# Side-chain swaps in an antibody Fv against an Asgard Ssb-like OB-fold protein

The binder covers a surface made of several β-strands, a turn carrying phenylalanine, glutamine and glycine, and an acidic stretch near the C-terminus. This surface belongs to the target, a single-stranded DNA binding protein with an Ssb-like OB fold from the Asgard group.

Target sequence: MPTNICDIQPNTNVDIKARVLMMQPPRTVRSKQGSPLQVAEAILGDSTGRIPLTLWQKQIYLVKVGNVVEITSAYASSFQGITRITLGRTGRLKVIEDPEFPTLHDLLQEIREEDDD

Starting Fv: VH: DVQLQESGPSLVKPSQTLSLTCSVTGDSVSSGEWSWIRKFPGNRLEYMGYVNHGGDTYYNPSLKSRISITRDTSKNQYYLDLNSVTTEDTATYYCANLVRGYWGQGTLVTVSA VL: DIVLTQSPATLSVTPGNSVSLSCRASQSVYLYLHWYQQKSHESPRLLIKYVDFRLSGIPSRFRGRGRGTRFRLSINSVETEDFGMYFCQQARGSPTTFGGGTKLEIK

All structures and binding outcomes here come from computation, not measurement. Binder residues are marked VH or VL and numbered sequentially along each chain, not by an antibody scheme. Each trial modifies the running best, initially the starting Fv, and is compared with it.

## Trial 1

R to Y at VH position 100 is paired with P to G at VL position 95. The arginine grazes target C6 and Q9, and the proline grazes target Q80. With both swaps in place, the binder is predicted to bind far worse, and they are dropped. No reliable binding pose emerges. Glycine may loosen CDR-L3, but neither swap is isolated.

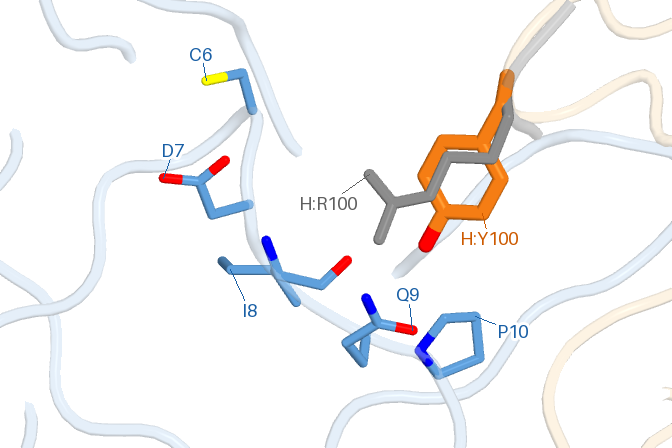
R (gray) to Y (orange) at VH position 100, overlaid on the earlier pose beside target C6 to P10 (blue). Only one of the repeated predictions is pictured each time, with dashes for its possible hydrogen bonds; some don't hold up in repeat predictions, and the text doesn't count them.

## Trial 2

The swap is Y to V at VH position 58, whose CDR-H2 ring rests against target F79 and Q80. Bearing valine, the binder is expected to bind far less strongly, so tyrosine stays. The complex cannot be modelled with confidence. Valine is probably too short to replace the ring against the turn.

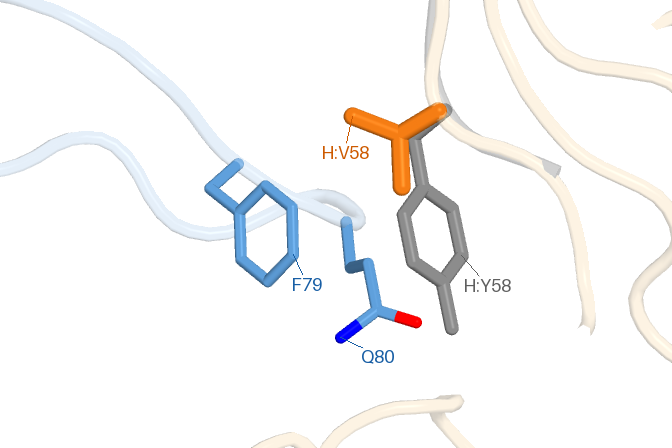
Y to V at VH position 58, overlaid on the earlier pose beside target F79 and Q80.

## Trial 3

Y to V at VH position 50 accompanies D to E at VL position 52. The tyrosine lies against target F79 and Q80, while the aspartate forms a salt bridge with target R50 and touches I111. After these swaps, the complex is predicted to form about as readily, and the running best stands. Valine makes no stable contact, and glutamate only brushes target E110. The contacts do not explain why these losses cost so little.

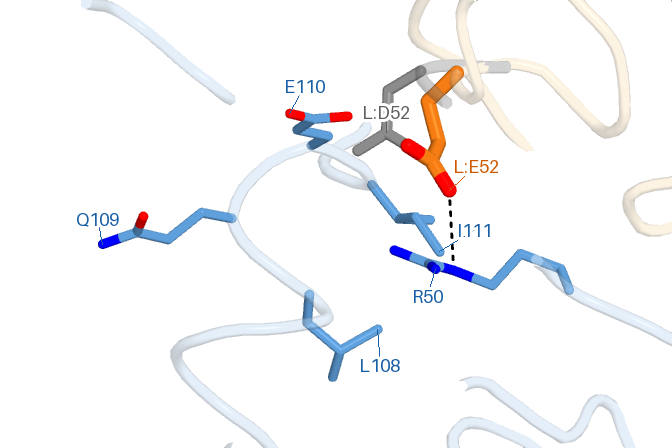
D to E at VL position 52, with target R50 and L108 to I111.

## Trial 4

L to S at VL position 31 changes a CDR-L1 residue lying against target M22 and I111. Modelled engagement of the target wanes sharply, and leucine stays. The variant has no dependable pose. A small polar side chain probably leaves this hydrophobic patch poorly covered.

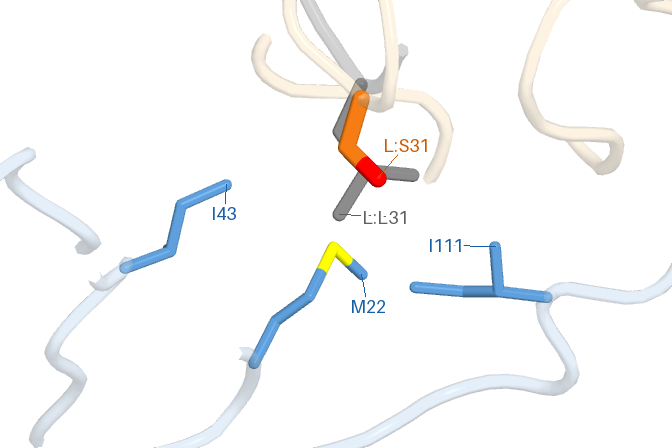
L to S at VL position 31, with target M22, I43 and I111.

## Trial 5

F to S at VL position 53 replaces a CDR-L2 ring covering target S47, T48 and G49. With serine in place, predicted binding is worse, and the swap is dropped. Serine only skims target T48 to R50, and VH E33 loses hydrogen bonds to target S78 and F79. Reduced coverage may let the binder shift, and new contacts with the target helix apparently do not compensate.

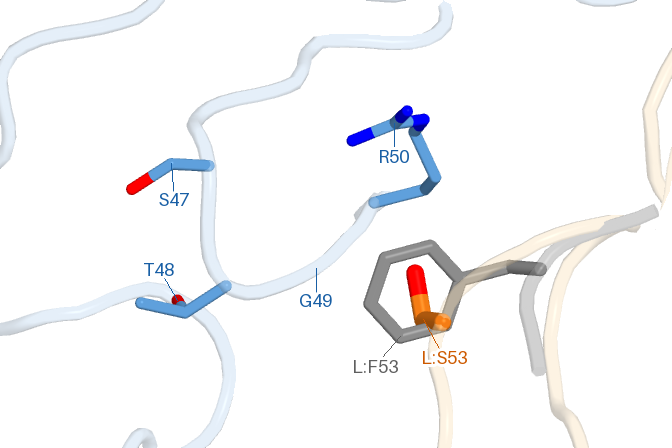
F to S at VL position 53, with target S47 to R50.

## Trial 6

Y to F at VH position 58 comes with T to N at VL position 96. The tyrosine contacts target F79 and Q80, while the threonine touches Q80 and hydrogen-bonds to it through its own backbone. Bearing both swaps, the binder is predicted to bind more strongly and becomes the running best.

VH F58 keeps the ring contacts, suggesting that the hydroxyl is dispensable. VL N96 keeps the threonine's interactions and adds a hydrogen bond to the backbone of target Q80. That bond is a plausible contributor, although neither swap can be credited alone.

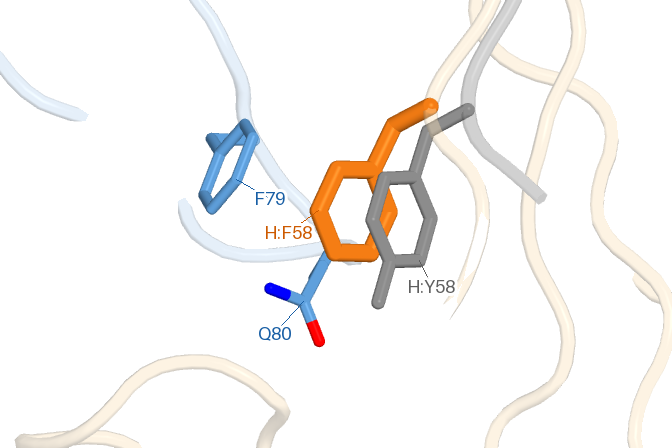
Y to F at VH position 58, with target F79 and Q80.

## Trial 7

P to I at VL position 95 alters a CDR-L3 residue in marginal contact with target Q80. After this swap, the complex is expected to form more readily, and isoleucine is carried forward. Its own contact remains marginal, but neighbouring VL S94 now bonds to target Q80 through its backbone instead of its side chain. The benefit may therefore come from a change in loop conformation.

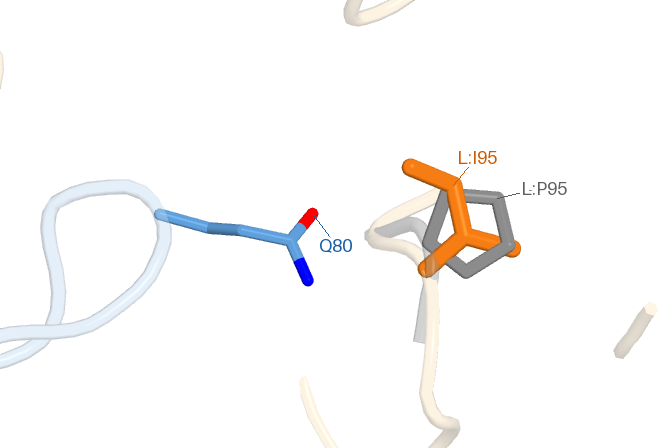
P to I at VL position 95, with target Q80.

## Trial 8

A to V at VL position 91 enlarges a CDR-L3 side chain that meets target I82. Predicted engagement intensifies, making this variant the running best. Valine has the same partner, and its branched side chain probably fills the space beside that hydrophobic residue more fully.

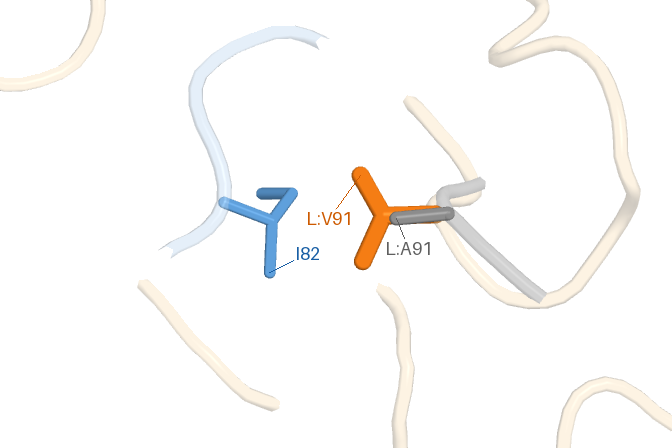
A to V at VL position 91, with target I82.

## Trial 9

The swap is E to G at VH position 33, in CDR-H1. The glutamate hydrogen-bonds to target S78 and the backbone of F79, Q80 and G81. With glycine in place, the binder is predicted to bind far worse, so glutamate stays. Glycine holds no lasting contact, and several contacts elsewhere disappear. The carboxylate likely anchors the turn by accepting several hydrogen bonds at once.

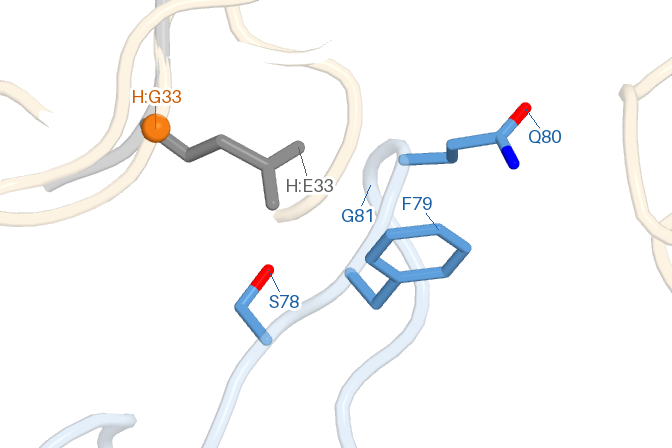
E to G at VH position 33, with target S78 to G81.

## Trial 10

VL receives L to I at position 31 and V to T at position 91. The leucine now touches target M22 and I43, and the valine touches target I82. Bearing this pair, the binder has about the same computed binding strength, and neither swap is kept. Both residues retain their partners, and VL I31 also reaches target I111. Isoleucine preserves hydrophobicity and threonine preserves valine's shape, which may explain the tolerance.

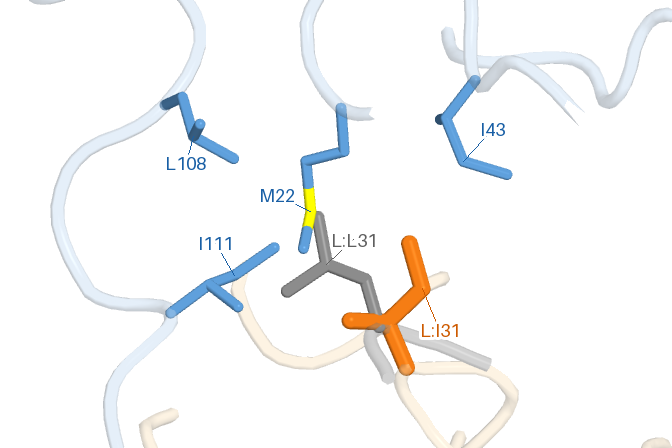
L to I at VL position 31, with target M22, I43, L108 and I111.

## Trial 11

L to V at VL position 31 is combined with S to M at VL position 94. The leucine meets target M22 and I43, and the serine backbone bonds to target Q80. With these changes, the modelled complex forms about as readily, leaving the running best unchanged. Valine keeps only target M22, which may be enough hydrophobic contact. Methionine retains the backbone bond, which needs no serine hydroxyl.

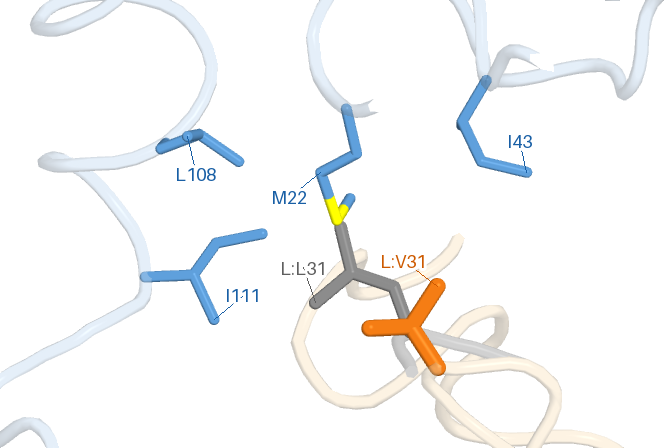
L to V at VL position 31, with target M22, I43, L108 and I111.

## Trial 12

F to R at VH position 58 replaces the ring lying against target F79 and Q80. Predicted engagement falls steeply, and phenylalanine stays. Arginine reaches target F79 but not Q80, and VL Y32 loses contacts with target Q24 and E41. Together with the valine result, this suggests that the site prefers an aromatic face to a short or flexible, charged side chain.

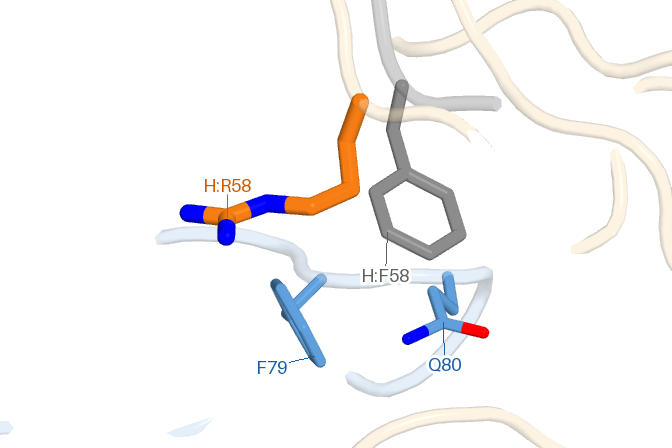
F to R at VH position 58, with target F79 and Q80.

## Trial 13

V to A at VL position 51 shortens a CDR-L2 residue that touches target I111. With alanine in place, the binder is expected to bind worse, and valine is retained. Alanine has no persistent contact, and VL Y32 loses packing against target M22 and E41. Valine's methyl groups probably help seat VL against the target helix.

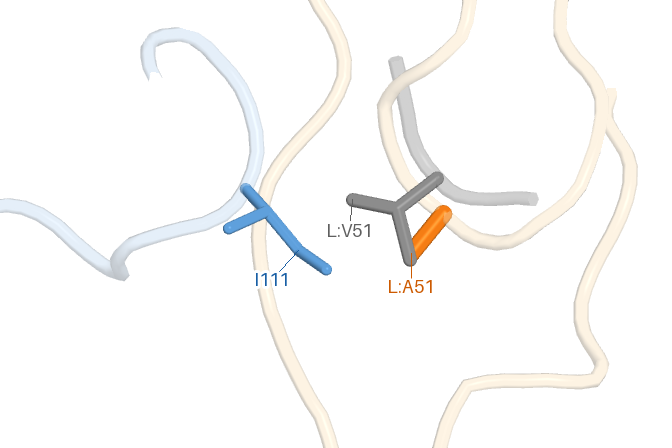
V to A at VL position 51, with target I111.

## Trial 14

F to A at VH position 58 accompanies Y to E at VL position 50. The phenylalanine contacts target F79 and Q80, while the tyrosine lies against target R50 and P52, its backbone bonding to that arginine. Bearing both swaps, the binder is predicted to bind far less strongly, and both are dropped.

Alanine loses target Q80. Glutamate gains a hydrogen bond to the backbone of target R50 but loses P52. Earlier trials suggest that removing the VH ring could account for the decline, so the glutamate's effect remains unknown.

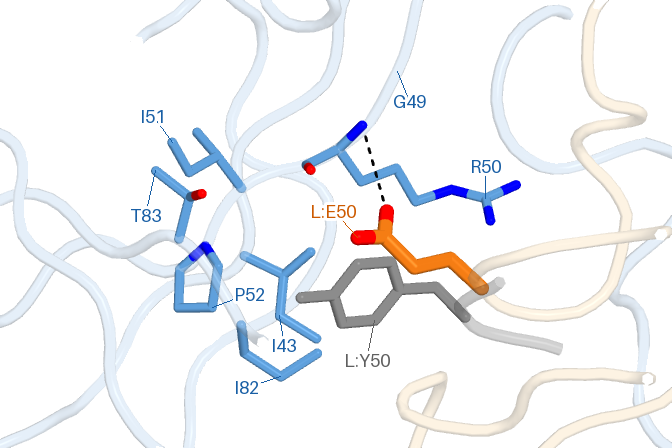
Y to E at VL position 50, with target residues including R50, P52 and I82.

## Trial 15

The swap is F to Q at VL position 53, where the ring now covers target T48, G49 and R50. After this change, the complex is expected to form about as readily, and the running best stands. Glutamine touches target G49 and hydrogen-bonds to the backbone of T48 and R50. Longer than serine, it plausibly replaces ring packing with polar contacts.

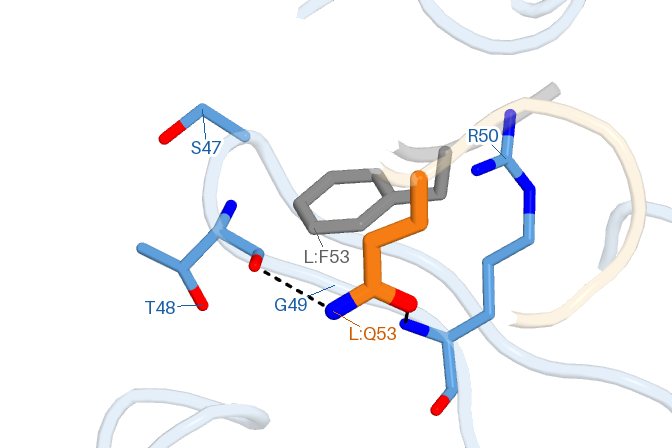
F to Q at VL position 53, with target S47 to R50.

## Trial 16

VL receives D to S at position 52 and F to T at position 53. The aspartate pairs with target R50 and bonds to the backbone of E110 and I111, close to the like charge of E110. The ring covers target T48 to R50. Modelled engagement persists essentially unchanged, and neither swap is adopted.

Serine hydrogen-bonds to target R50, while threonine makes only glancing contact. Relief of charge repulsion might offset the lost packing, but the contacts do not settle why this pair fares better than serine alone at VL position 53.

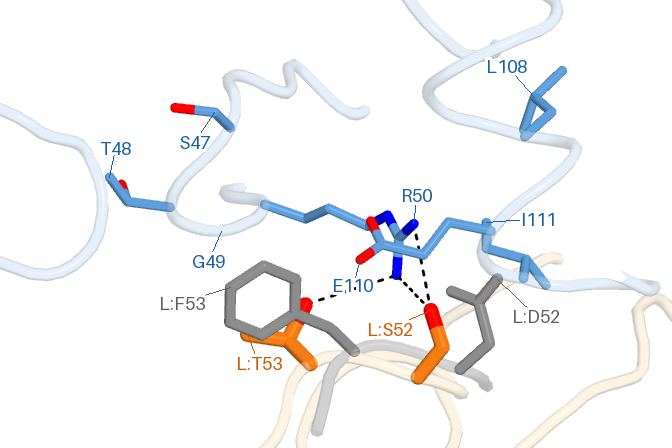
D to S at VL position 52 and F to T at VL position 53, with target S47 to R50, E110 and I111.

## Trial 17

L to Y at VH position 98 is paired with N to L at VL position 96. The CDR-H3 leucine touches target G81, and the asparagine hydrogen-bonds with target Q80. With both in place, predicted binding is far worse, and the swaps are dropped.

Tyrosine still touches target G81. VL L96 keeps its own backbone bond but loses the bond to the backbone of target Q80, and VH E33 loses its bond to target F79. A weakened polar network, crowding by tyrosine, or both may be responsible.

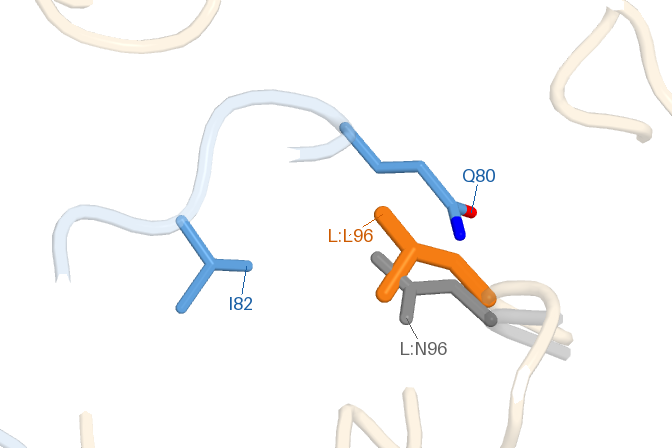
N to L at VL position 96, with target Q80 and I82.

## Trial 18

Y to F at VH position 50 removes the hydroxyl from a ring contacting target F79 and Q80. Bearing this swap, the binder is predicted to bind with similar strength, and tyrosine stays. Phenylalanine keeps both contacts, although VH H53 loses packing against target N11. The hydroxyl appears unimportant, consistent with the earlier tolerance of valine here.

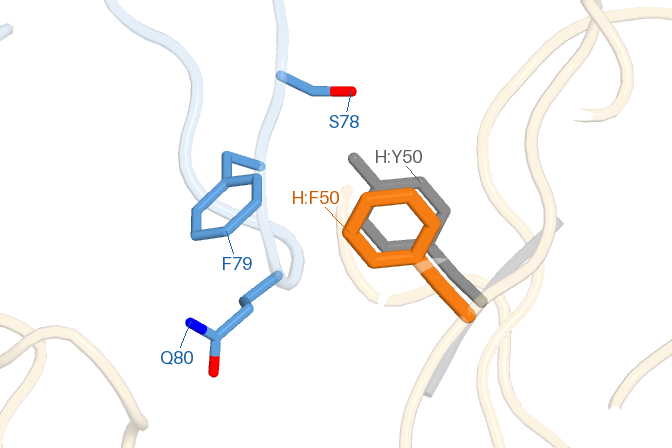
Y to F at VH position 50, with target S78, F79 and Q80.

## Final design and interface preferences

The overall best is the design from trial 8, predicted to bind far better than the start, with a confidently modelled interface. It carries Y to F at VH position 58 and, in VL, A to V at position 91, P to I at position 95 and T to N at position 96.

Final Fv: VH: DVQLQESGPSLVKPSQTLSLTCSVTGDSVSSGEWSWIRKFPGNRLEYMGYVNHGGDTFYNPSLKSRISITRDTSKNQYYLDLNSVTTEDTATYYCANLVRGYWGQGTLVTVSA VL: DIVLTQSPATLSVTPGNSVSLSCRASQSVYLYLHWYQQKSHESPRLLIKYVDFRLSGIPSRFRGRGRGTRFRLSINSVETEDFGMYFCQQVRGSINTFGGGTKLEIK

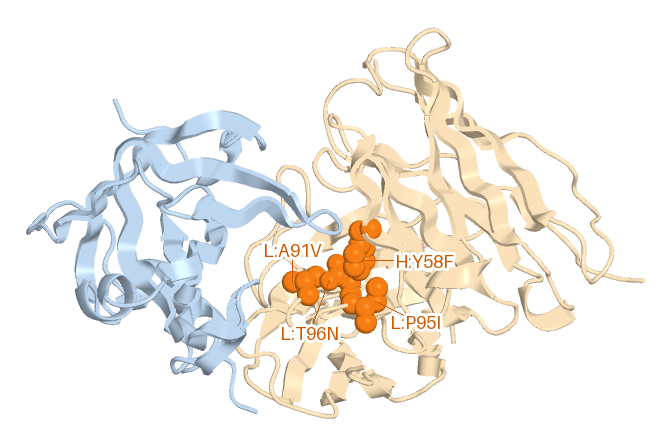
The final complex, with the target pale blue, the binder pale orange and side chains that differ from the start as orange spheres.

The predictions favor a close grip on target S78 to I82. This involves a carboxylate at VH position 33 to bond with the turn and an aromatic ring at VH position 58 against target F79 and Q80. In CDR-L3, they favor a small β-branched residue at position 91, isoleucine over proline at 95, and probably a hydrogen-bonding amide at 96, though that position is changed only in paired swaps.

Against target M22, I43 and I111, the predictions favor aliphatic side chains at VL positions 31 and 51. VL position 53 accepts a ring or a glutamine that reaches the target backbone, while VH position 50 and VL positions 52 and 94 appear tolerant in the combinations tried. The changes to avoid, by these predictions, are removing the VH E33 carboxylate or the VH F58 ring, placing serine at VL position 31 or 53, and trimming VL V51 to alanine.